# Side-chain changes in a minibinder against a DUF411 protein

The starting design is a 64-residue minibinder built from three helices and their adjoining loops. Its target is a DUF411 domain-containing protein from Pseudomonadota, on which the modelled binder has no reliable placement. Every structure here is predicted, and every verdict on binding is computed from those structures rather than measured.

Target sequence: MNLAHRLLPTLALLLPLGLAACVQEPATDTAAAPEAVAAPAPSIQAASALPRLIVHKTPWCGCCTAWAEQAEAAGFAVELRDAEDLNPIKHALGVPASQASCHTAEVEGYFVEGHVPFEDIKRLLAERPAARGIAVPGMPLGSPGMEAGVRHSYNVNLVAEDGSISEYAHHPGDAH

Starting binder sequence: DRERDDRELRRIARLTRKFFRRGFNDDGLRAFHDALKEEFPGPEGEEFLRRNRDLLRRLYPWIR

Computed backbone of the complex, before any changes:
């Protein structure tokens, strides 16, 4: 290692008193180095922050509200929007009639139809498939917001851009 | 018994899929209500609905 290329140690050793203090003060480019602390690249809160989830529901739908509250607890920034008729919203978002549920949500350009488990929404956002969204048709018992002391088997479906439907996740029911 | 009630609850879950295919509006709600009456006829059906009234009201708040 070329000590000549790094003369900083020799300067600090020459005069231990006044010069070391002055050099420290005027060379406070090191004080600018705390900017590296102010810029820890991993904004863990930003990386763990979940995006805004817009939930379209009727005013009287309690299970839809329960699902939205659980989404908020899971870390989504939830916005509730009441509507008397969800059909125009479902049509605009491309939700197939076969996949329809009691509420329709939007996140980062995807629809999330019905009582979708939040782990599947997180997977969707991590994978970012070329798709319209994901859906749980109907209101299966034991899905988030439909807690009933019994859990039925159901699928989360992926709706492709052309409207074709495939299994995205499977949630088994209780053993009987 | 519990297994019998679970079967009937599965029937209600299937009805919600049929109802939502018609859309989530007054027509769809009426279709669901009519389908419930057809699915659970007579005293046995009424007893099941009465026995599970609190659960069904929590899950499907539009059912009266």
């Amino acid at each position: 290692m070329n000590l000549a290329h790094r003369l900083l140690p020799t300067l600090a050793l020459l005069l231990p008193l006044g010069l070391a203090a002055c050099v420290q003060e005027p060379a406070t480019d090191t004080a600018a180095a705390p900017e590296a602390v102010a810029a820890p690249a991993p904004s863990i809160q930003a990386a763990s922050a979940l995006p805004r989830l817009i939930v379209h529901k009727t005013p009287w739908c309690g299970c839809c509200t329960a699902w939205a509250e659980q989404a908020e607890a899971a870390g989504f920034a939830v916005e509730l929007r009441d509507a008397e008729d969800l059909n125009p919203i479902k049509h605009a978002l491309g939700v197939p009639a076969s996949q329809a549920s009691c509420h329709t949500a939007e996140v980062e350009g995807y629809f999330v139809e019905g009582h979708v488990p939040f782990e599947d929404i997180k997977r969707l956002l991590a994978e970012r498939p070329a798709a319209r969204g994901i859906a749980v048709p109907g209101m299966p018992l034991g899905s988030p917001g439909m807690e009933a002391g019994v859990r039925h088997s159901y699928n989360v479906n992926l709706v492709a851009e052309d409207g074709s439907i495939s299994e995205y996740a499977h949630h088994p029911g209780d053993a009987h | 018994d519990r297994e019998r009630d679970d079967r009937e609850l599965r029937r209600i879950a299937r009805l919600t899929r049929k109802f939502f295919r018609r859309g989530f509006n007054d027509d769809g709600l009426r279709a669901f209500h009519d389908a419930l009456k057809e699915e659970f006829p007579g005293p046995e059906g009424e007893e099941f609905l009465r026995r599970n009234r609190d659960l069904l009201r929590r899950l499907y708040p539009w059912i009266r």

Each mutant is made from, and compared with, the best design so far, called the parent sequence.

## 1. Threonine at position 10

Threonine in place of Arg10, in the binder's first helix, is expected to leave affinity for the target about the same. The change exchanges a long, positively charged side chain for a short, neutral one. Neither version has a dependable position on the target, so their contacts cannot be compared. The parent sequence keeps Arg10.

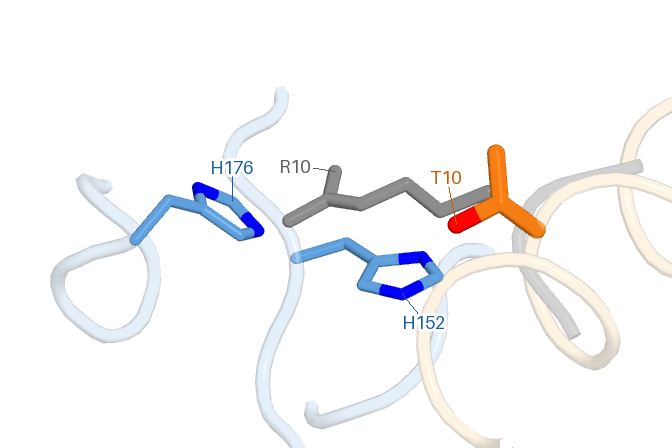
Threonine in place of binder Arg10, with the old side chain in gray, the new one in orange, and target His152 and His176 in blue. Throughout, dashed lines are the polar contacts of just the one model drawn; the description keeps to bonds found in a majority of the models.

## 2. Serine at position 23

Relative to the parent sequence, serine in place of Gly23 does not appreciably alter the predicted association with the target. In a binder loop such as this one, serine adds a hydroxyl group and restricts the backbone somewhat. The binder's placement is uncertain with either residue, and Gly23 stays.

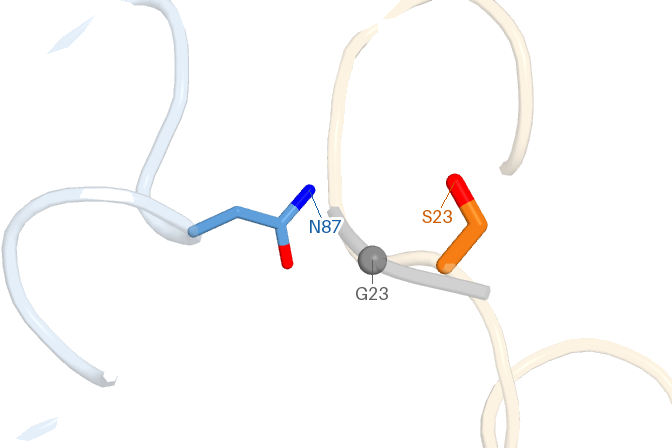
Serine in place of binder Gly23, shown with target Asn87.

## 3. Phenylalanine at position 62

The computed effect of phenylalanine in place of Trp62, judged against the parent sequence, is roughly neutral. This loop position near the binder's C terminus remains aromatic, but loses some bulk and the indole NH. Neither form docks convincingly, so the comparison says little about which ring the target prefers. Trp62 is retained.

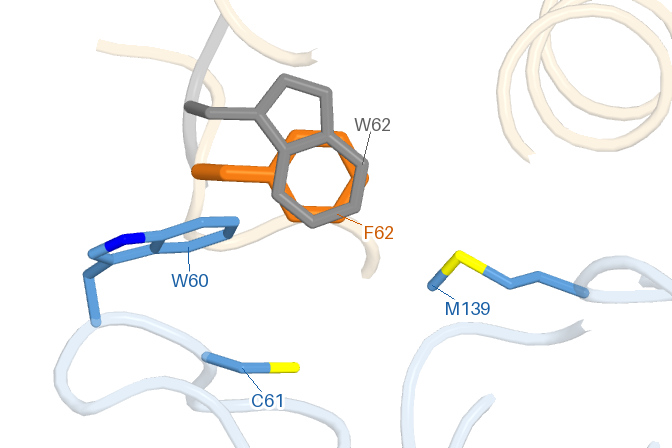
Phenylalanine in place of binder Trp62, shown with target Trp60, Cys61 and Met139.

## 4. Changes at positions 10, 20 and 23

Combining tyrosine in place of Arg10, valine in place of Phe20 and lysine in place of Gly23 weakens predicted binding. The binder's first helix gains a ring at one site and loses one at another, while the following loop acquires a positive charge. With no trustworthy arrangement before or after, the loss cannot be traced to a contact or to a single change. The parent sequence stands.

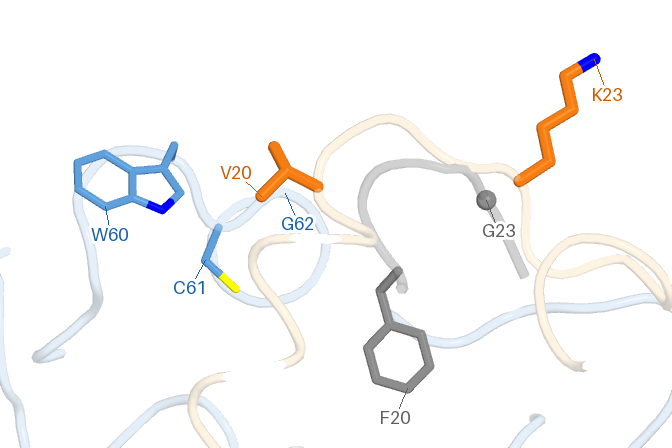
Valine in place of binder Phe20 and lysine in place of Gly23, with the old binder laid onto the new pose beside target Trp60, Cys61 and Gly62.

## 5. Glutamate at position 13

The binder with glutamate in place of Ala13 is predicted to grip the target more tightly. It also takes up a well-defined position, which the alanine form lacks. From the first helix, Glu13 rests against target Pro140 and forms a hydrogen bond with target His152.

Alanine's methyl group cannot make such a bond. Because hydrogen bonds depend on distance and direction, the new carboxylate plausibly helps fix the helix in one orientation. This mutant becomes the parent sequence.

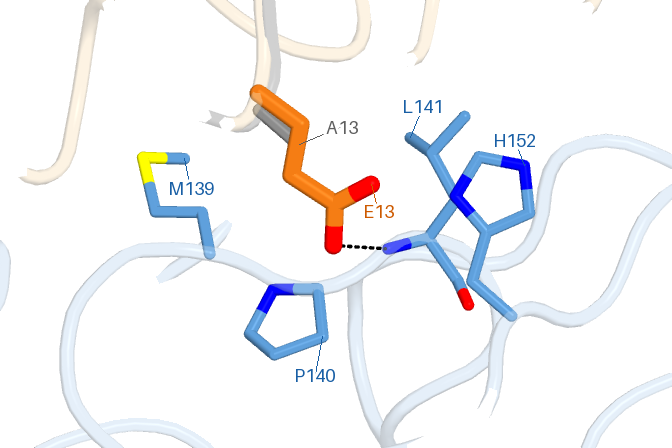
Glutamate in place of binder Ala13, shown with target Met139, Pro140, Leu141 and His152.

## 6. Leucine at position 40

Leucine in place of Phe40, in a binder loop, is expected to raise affinity greatly. Neither side chain makes lasting contact with the target, yet the interface changes elsewhere. Binder Arg17 comes to lie against target Pro137. Meanwhile, the backbone of binder Phe24 loses its hydrogen bond to target Asn87, binder Leu29 leaves target Trp60, and binder Pro61 leaves target Cys61.

The smaller hydrophobic residue may let the helices settle differently, although these contacts do not explain the size of the gain. Leu40 is carried forward.

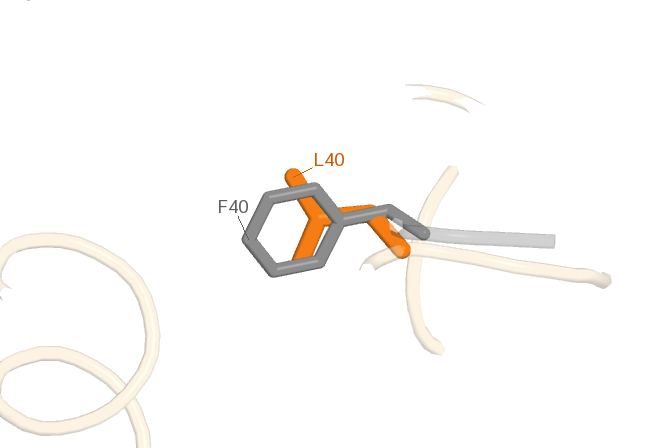
Leucine in place of binder Phe40, with no target residue near enough to be drawn.

## 7. Changes at positions 20, 24 and 59

Relative to the parent sequence, asparagine in place of Phe20, methionine in place of Phe24 and tyrosine in place of Leu59 together greatly weaken the modelled association. Beforehand, binder Phe20 lies against target Ala100, Ser101, Cys102, Gly138 and Met139. Binder Phe24, in a loop, meets target Trp60, and binder Leu59, in the third helix, meets target Met146.

The mutant can no longer be placed reliably. Disturbing several nonpolar contacts at once is a likely cause, but this comparison cannot divide the loss among them. None of the changes is kept.

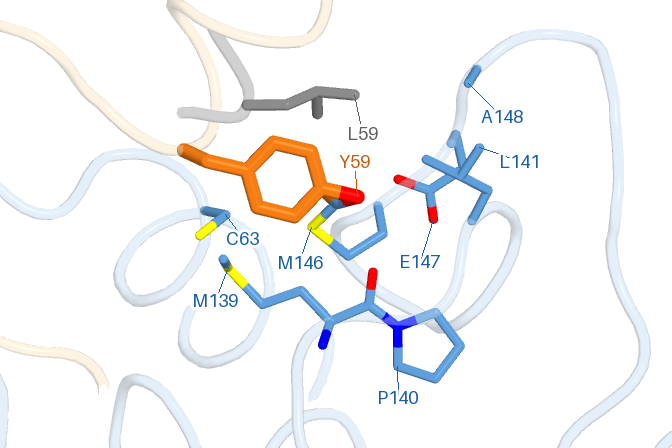
Tyrosine in place of binder Leu59, shown with target residues including Cys63, Met139, Met146 and Ala148.

## 8. Glutamine at position 20

Glutamine in place of Phe20 sharply weakens predicted binding. The new binder side chain still reaches target Ser101, Cys102, Gly138 and Met139, but it loses target Ala100, and the binder shifts its position.

This site lies where separate target loops come together. A broad, nonpolar ring probably fills it better than a flexible amide, which is costly to remove from water without a hydrogen-bonding partner. Phe20 remains.

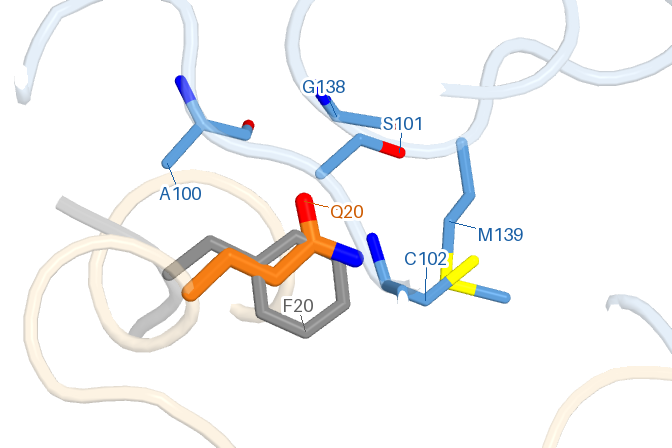
Glutamine in place of binder Phe20, shown with target Ala100, Ser101, Cys102, Gly138 and Met139.

## 9. Tyrosine at position 13

The predicted effect of tyrosine in place of Glu13 is a large reduction in binding. In the parent sequence, Glu13 touches target Pro140 and forms hydrogen bonds to target His152 and the backbone of target Leu141. Tyrosine lies along target Gly138, Met139 and Pro140 without making those bonds. Farther along the helix, binder Thr16 parts from target Met139 and binder Arg21 from target Ala97.

The ring's surface appears to be a poor exchange for the polar anchor, and its bulk may also disturb the seating of the helix. Glu13 is kept.

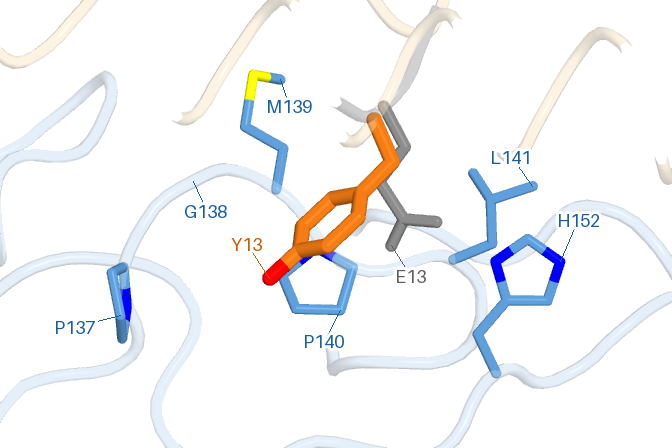
Tyrosine in place of binder Glu13, shown with target Pro137 through Leu141 and His152.

## 10. Isoleucine at position 21

The binder with isoleucine in place of Arg21 is predicted to hold the target far less tightly. Arg21 extends from the first helix to the target's helical residues Ala97 and Ser98, whereas the mutant has no well-defined placement. Arginine can use its long side chain for packing as well as for presenting a charge, and the shorter, branched isoleucine may be unable to span the gap. The change is discarded.

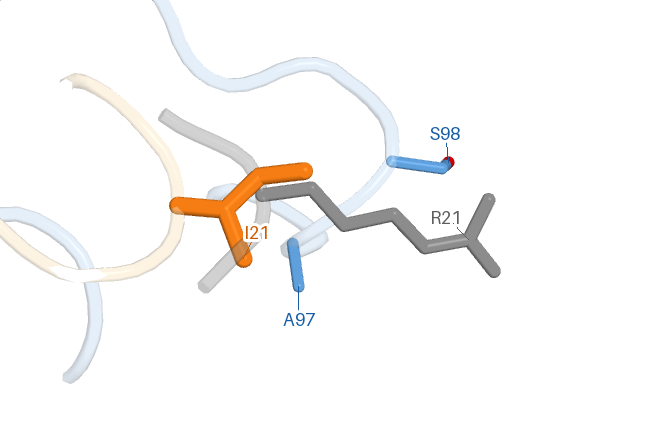
Isoleucine in place of binder Arg21, shown with target Ala97 and Ser98.

## 11. Glutamate at position 58

Glutamate in place of Arg58, in the binder's third helix, is expected to lower affinity substantially. Arg58 forms a hydrogen bond to the backbone of target Glu147; after the change, the binder's position is uncertain. Arginine can donate a hydrogen bond to a backbone carbonyl, which a carboxylate cannot do. Losing that donor is a reasonable explanation, perhaps compounded by repulsion from target Glu147. Arg58 stays.

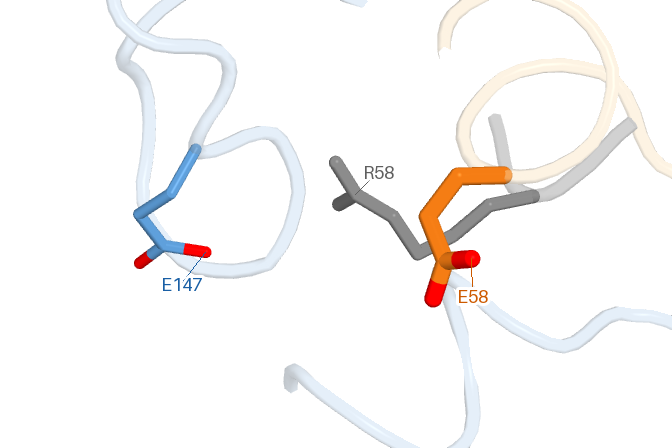
Glutamate in place of binder Arg58, shown with target Glu147.

## 12. Valine at position 10

Relative to the parent sequence, valine in place of Arg10 greatly weakens the computed association. Binder Arg10 lies against target His152, and the valine mutant finds no dependable arrangement. Valine is short, branched at the β carbon and less suited to a helix, so it may both forfeit the contact and unsettle the backbone.

The similarly shaped threonine is neutral in mutant 1, but that binder has no settled interface to lose. Arg10 seems to matter once the helix is seated, and it is retained.

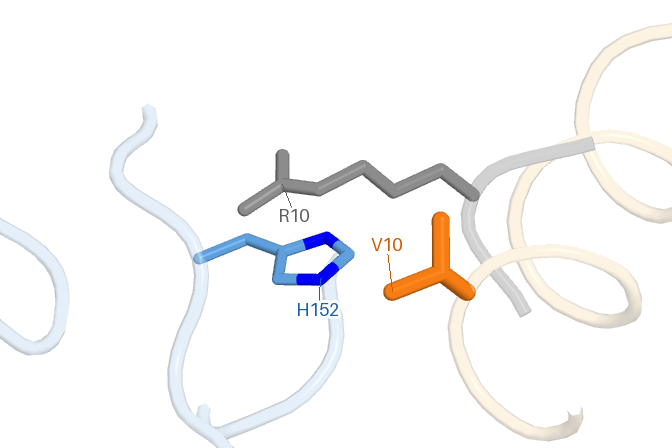
Valine in place of binder Arg10, shown with target His152.

## 13. Phenylalanine at position 8

The effect of phenylalanine in place of Glu8 on predicted binding, judged against the parent sequence, is an improvement. Although position 8 is in the binder's first helix, neither residue engages the target consistently, so the contacts offer no explanation. Replacing a charge with a nonpolar ring might alter packing within the binder itself. Phe8 joins the parent sequence.

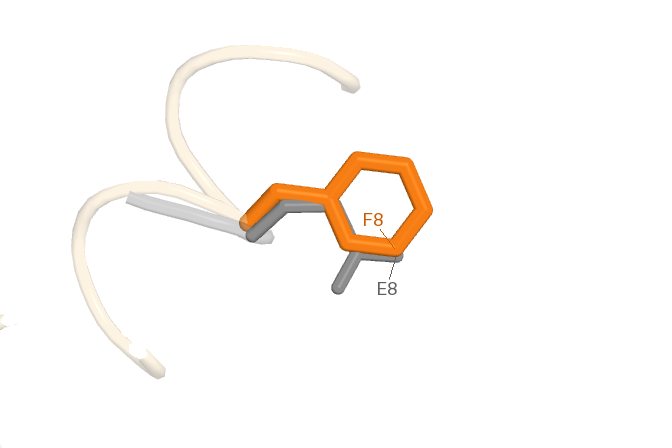
Phenylalanine in place of binder Glu8, with no target residue close enough to appear.

## 14. Methionine at position 13

Methionine in place of Glu13 severely weakens modelled binding. Both binder side chains touch target Pro140, Leu141 and His152, but only glutamate forms hydrogen bonds to His152 and the Leu141 backbone.

Because the neighbors stay the same, this comparison helps separate polar bonding from simple contact. Alanine, tyrosine and methionine each fare worse than glutamate, which suggests that the carboxylate is what this site rewards. The parent sequence keeps Glu13.

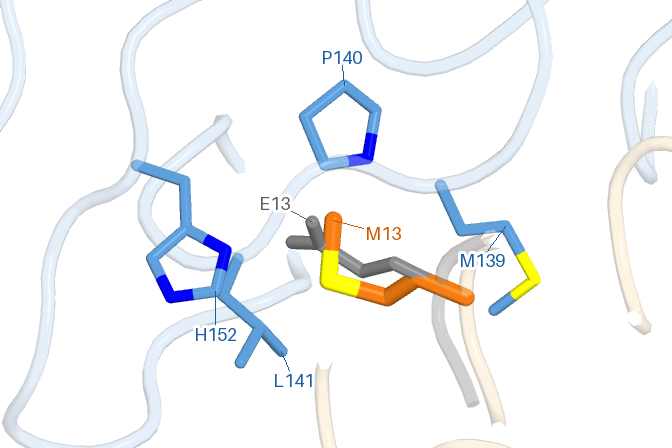
Methionine in place of binder Glu13, shown with target Met139, Pro140, Leu141 and His152.

## 15. Changes at positions 24, 28 and 38

The binder with glutamine in place of Phe24, alanine in place of Gly28 and arginine in place of Glu38 is expected to grip the target more tightly. In the binder loop, Phe24 leans on target Trp60, whereas Gln24 only grazes target Thr58, Trp60, Leu86, Lys90 and Ser101. Positions 28 and 38, in the second helix, make no sustained contact with the target in either form.

The contacts do not readily account for the gain. Alanine generally stabilizes a helix relative to glycine, and the arginine reverses a charge, but no one change can be given the credit. All three are carried forward.

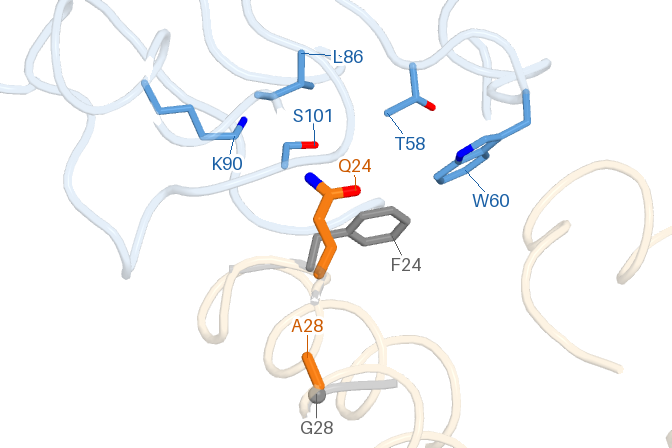
Glutamine in place of binder Phe24 and alanine in place of Gly28, shown with target Thr58, Trp60, Leu86, Lys90 and Ser101.

## 16. Changes at positions 9, 20 and 55

Isoleucine in place of Leu9, isoleucine in place of Phe20 and arginine in place of Leu55 are together expected to lower affinity greatly. In the parent sequence, Leu9 meets target Leu141, and Phe20 covers target Ala100, Ser101, Cys102 and Met139. From the binder's third helix, Leu55 touches target Ala148.

The mutant has no secure placement. It brings β-branched residues into the first helix, removes a ring and puts a charge at a nonpolar contact, any of which could contribute. The parent sequence is unchanged.

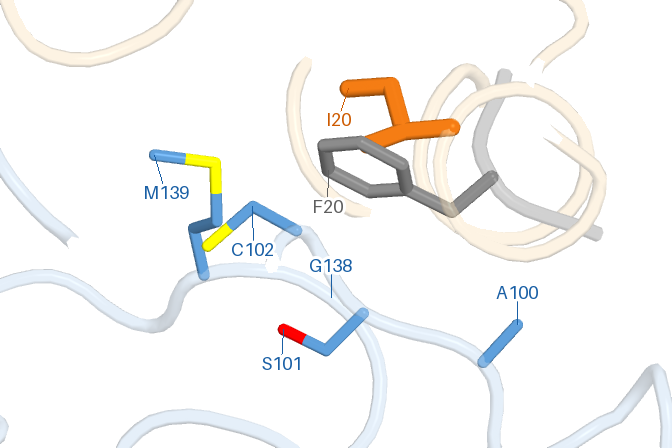
Isoleucine in place of binder Phe20, with the mutant laid onto the earlier design's pose beside target Ala100, Ser101, Cys102, Gly138 and Met139.

## 17. Asparagine at position 20

Relative to the parent sequence, asparagine in place of Phe20 makes the predicted association much weaker. The small amide keeps contact with target Ala100 and Ser101 but loses target Cys102 and Met139, so it no longer bridges the target loops.

This change, also present in mutant 7, is therefore damaging by itself in the present background. The result points to a need for a large nonpolar side chain, in agreement with glutamine and with the combined mutants containing valine or isoleucine. Phe20 is retained.

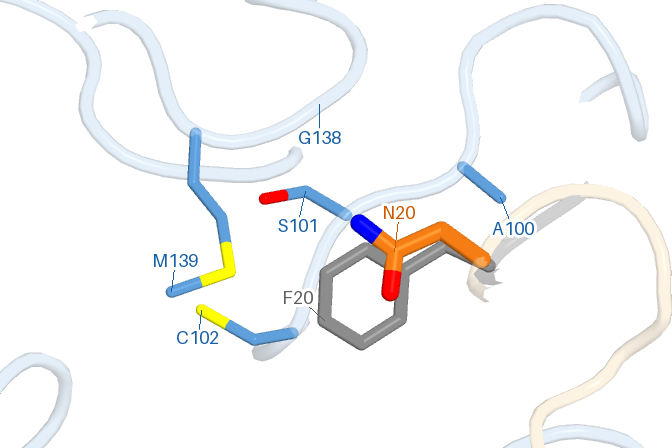
Asparagine in place of binder Phe20, shown with target Ala100, Ser101, Cys102, Gly138 and Met139.

## The resulting design

Mutant 15 is the best of the series, with far better predicted binding than the starting design and a confidently modelled interface. It differs from the start by carrying Phe8, Glu13, Gln24, Ala28, Arg38 and Leu40.

Final binder sequence: DRERDDRFLRRIERLTRKFFRRGQNDDALRAFHDALKRELPGPEGEEFLRRNRDLLRRLYPWIR

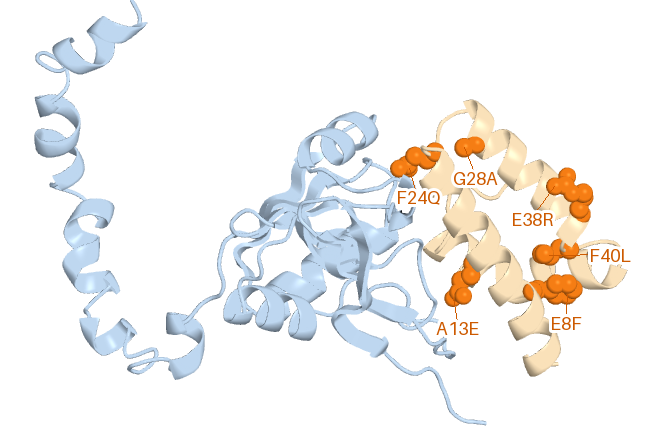
The whole final complex, with the target in pale blue, the binder in pale orange and the side chains that differ from the start as orange spheres.

## What this target wants from a binder

The predictions favor a first helix that presents both a polar and a nonpolar anchor. Glutamate at position 13 supplies hydrogen bonds to target His152 and the Leu141 backbone, while phenylalanine at position 20 spans target Ala100, Ser101, Cys102 and Met139. Long arginine side chains are favored at position 10, against target His152, at position 21, against target Ala97 and Ser98, and at position 58, bonded to the backbone of target Glu147.

Other modelled contacts surround these, although their separate contributions to the settled interface are untested. Binder Asp6 forms a hydrogen bond to target His152, as does the backbone of binder Gly23 to target Asn87. Binder Leu9, Thr16 and Leu55 meet target Leu141, Met139 and Ala148, respectively. Binder Leu59 and Tyr60 lie against target Met146, and binder Pro61 and Trp62 against target Trp60, with Trp62 also reaching target Met139.

Beyond the main contacts, the predictions favor Leu40 and Phe8 individually, and Gln24, Ala28 and Arg38 as a set. They argue against replacing the carboxylate at position 13 with mere bulk, putting an amide at position 20, shortening Arg10 or Arg21 to a branched hydrophobic residue, or reversing the charge at position 58.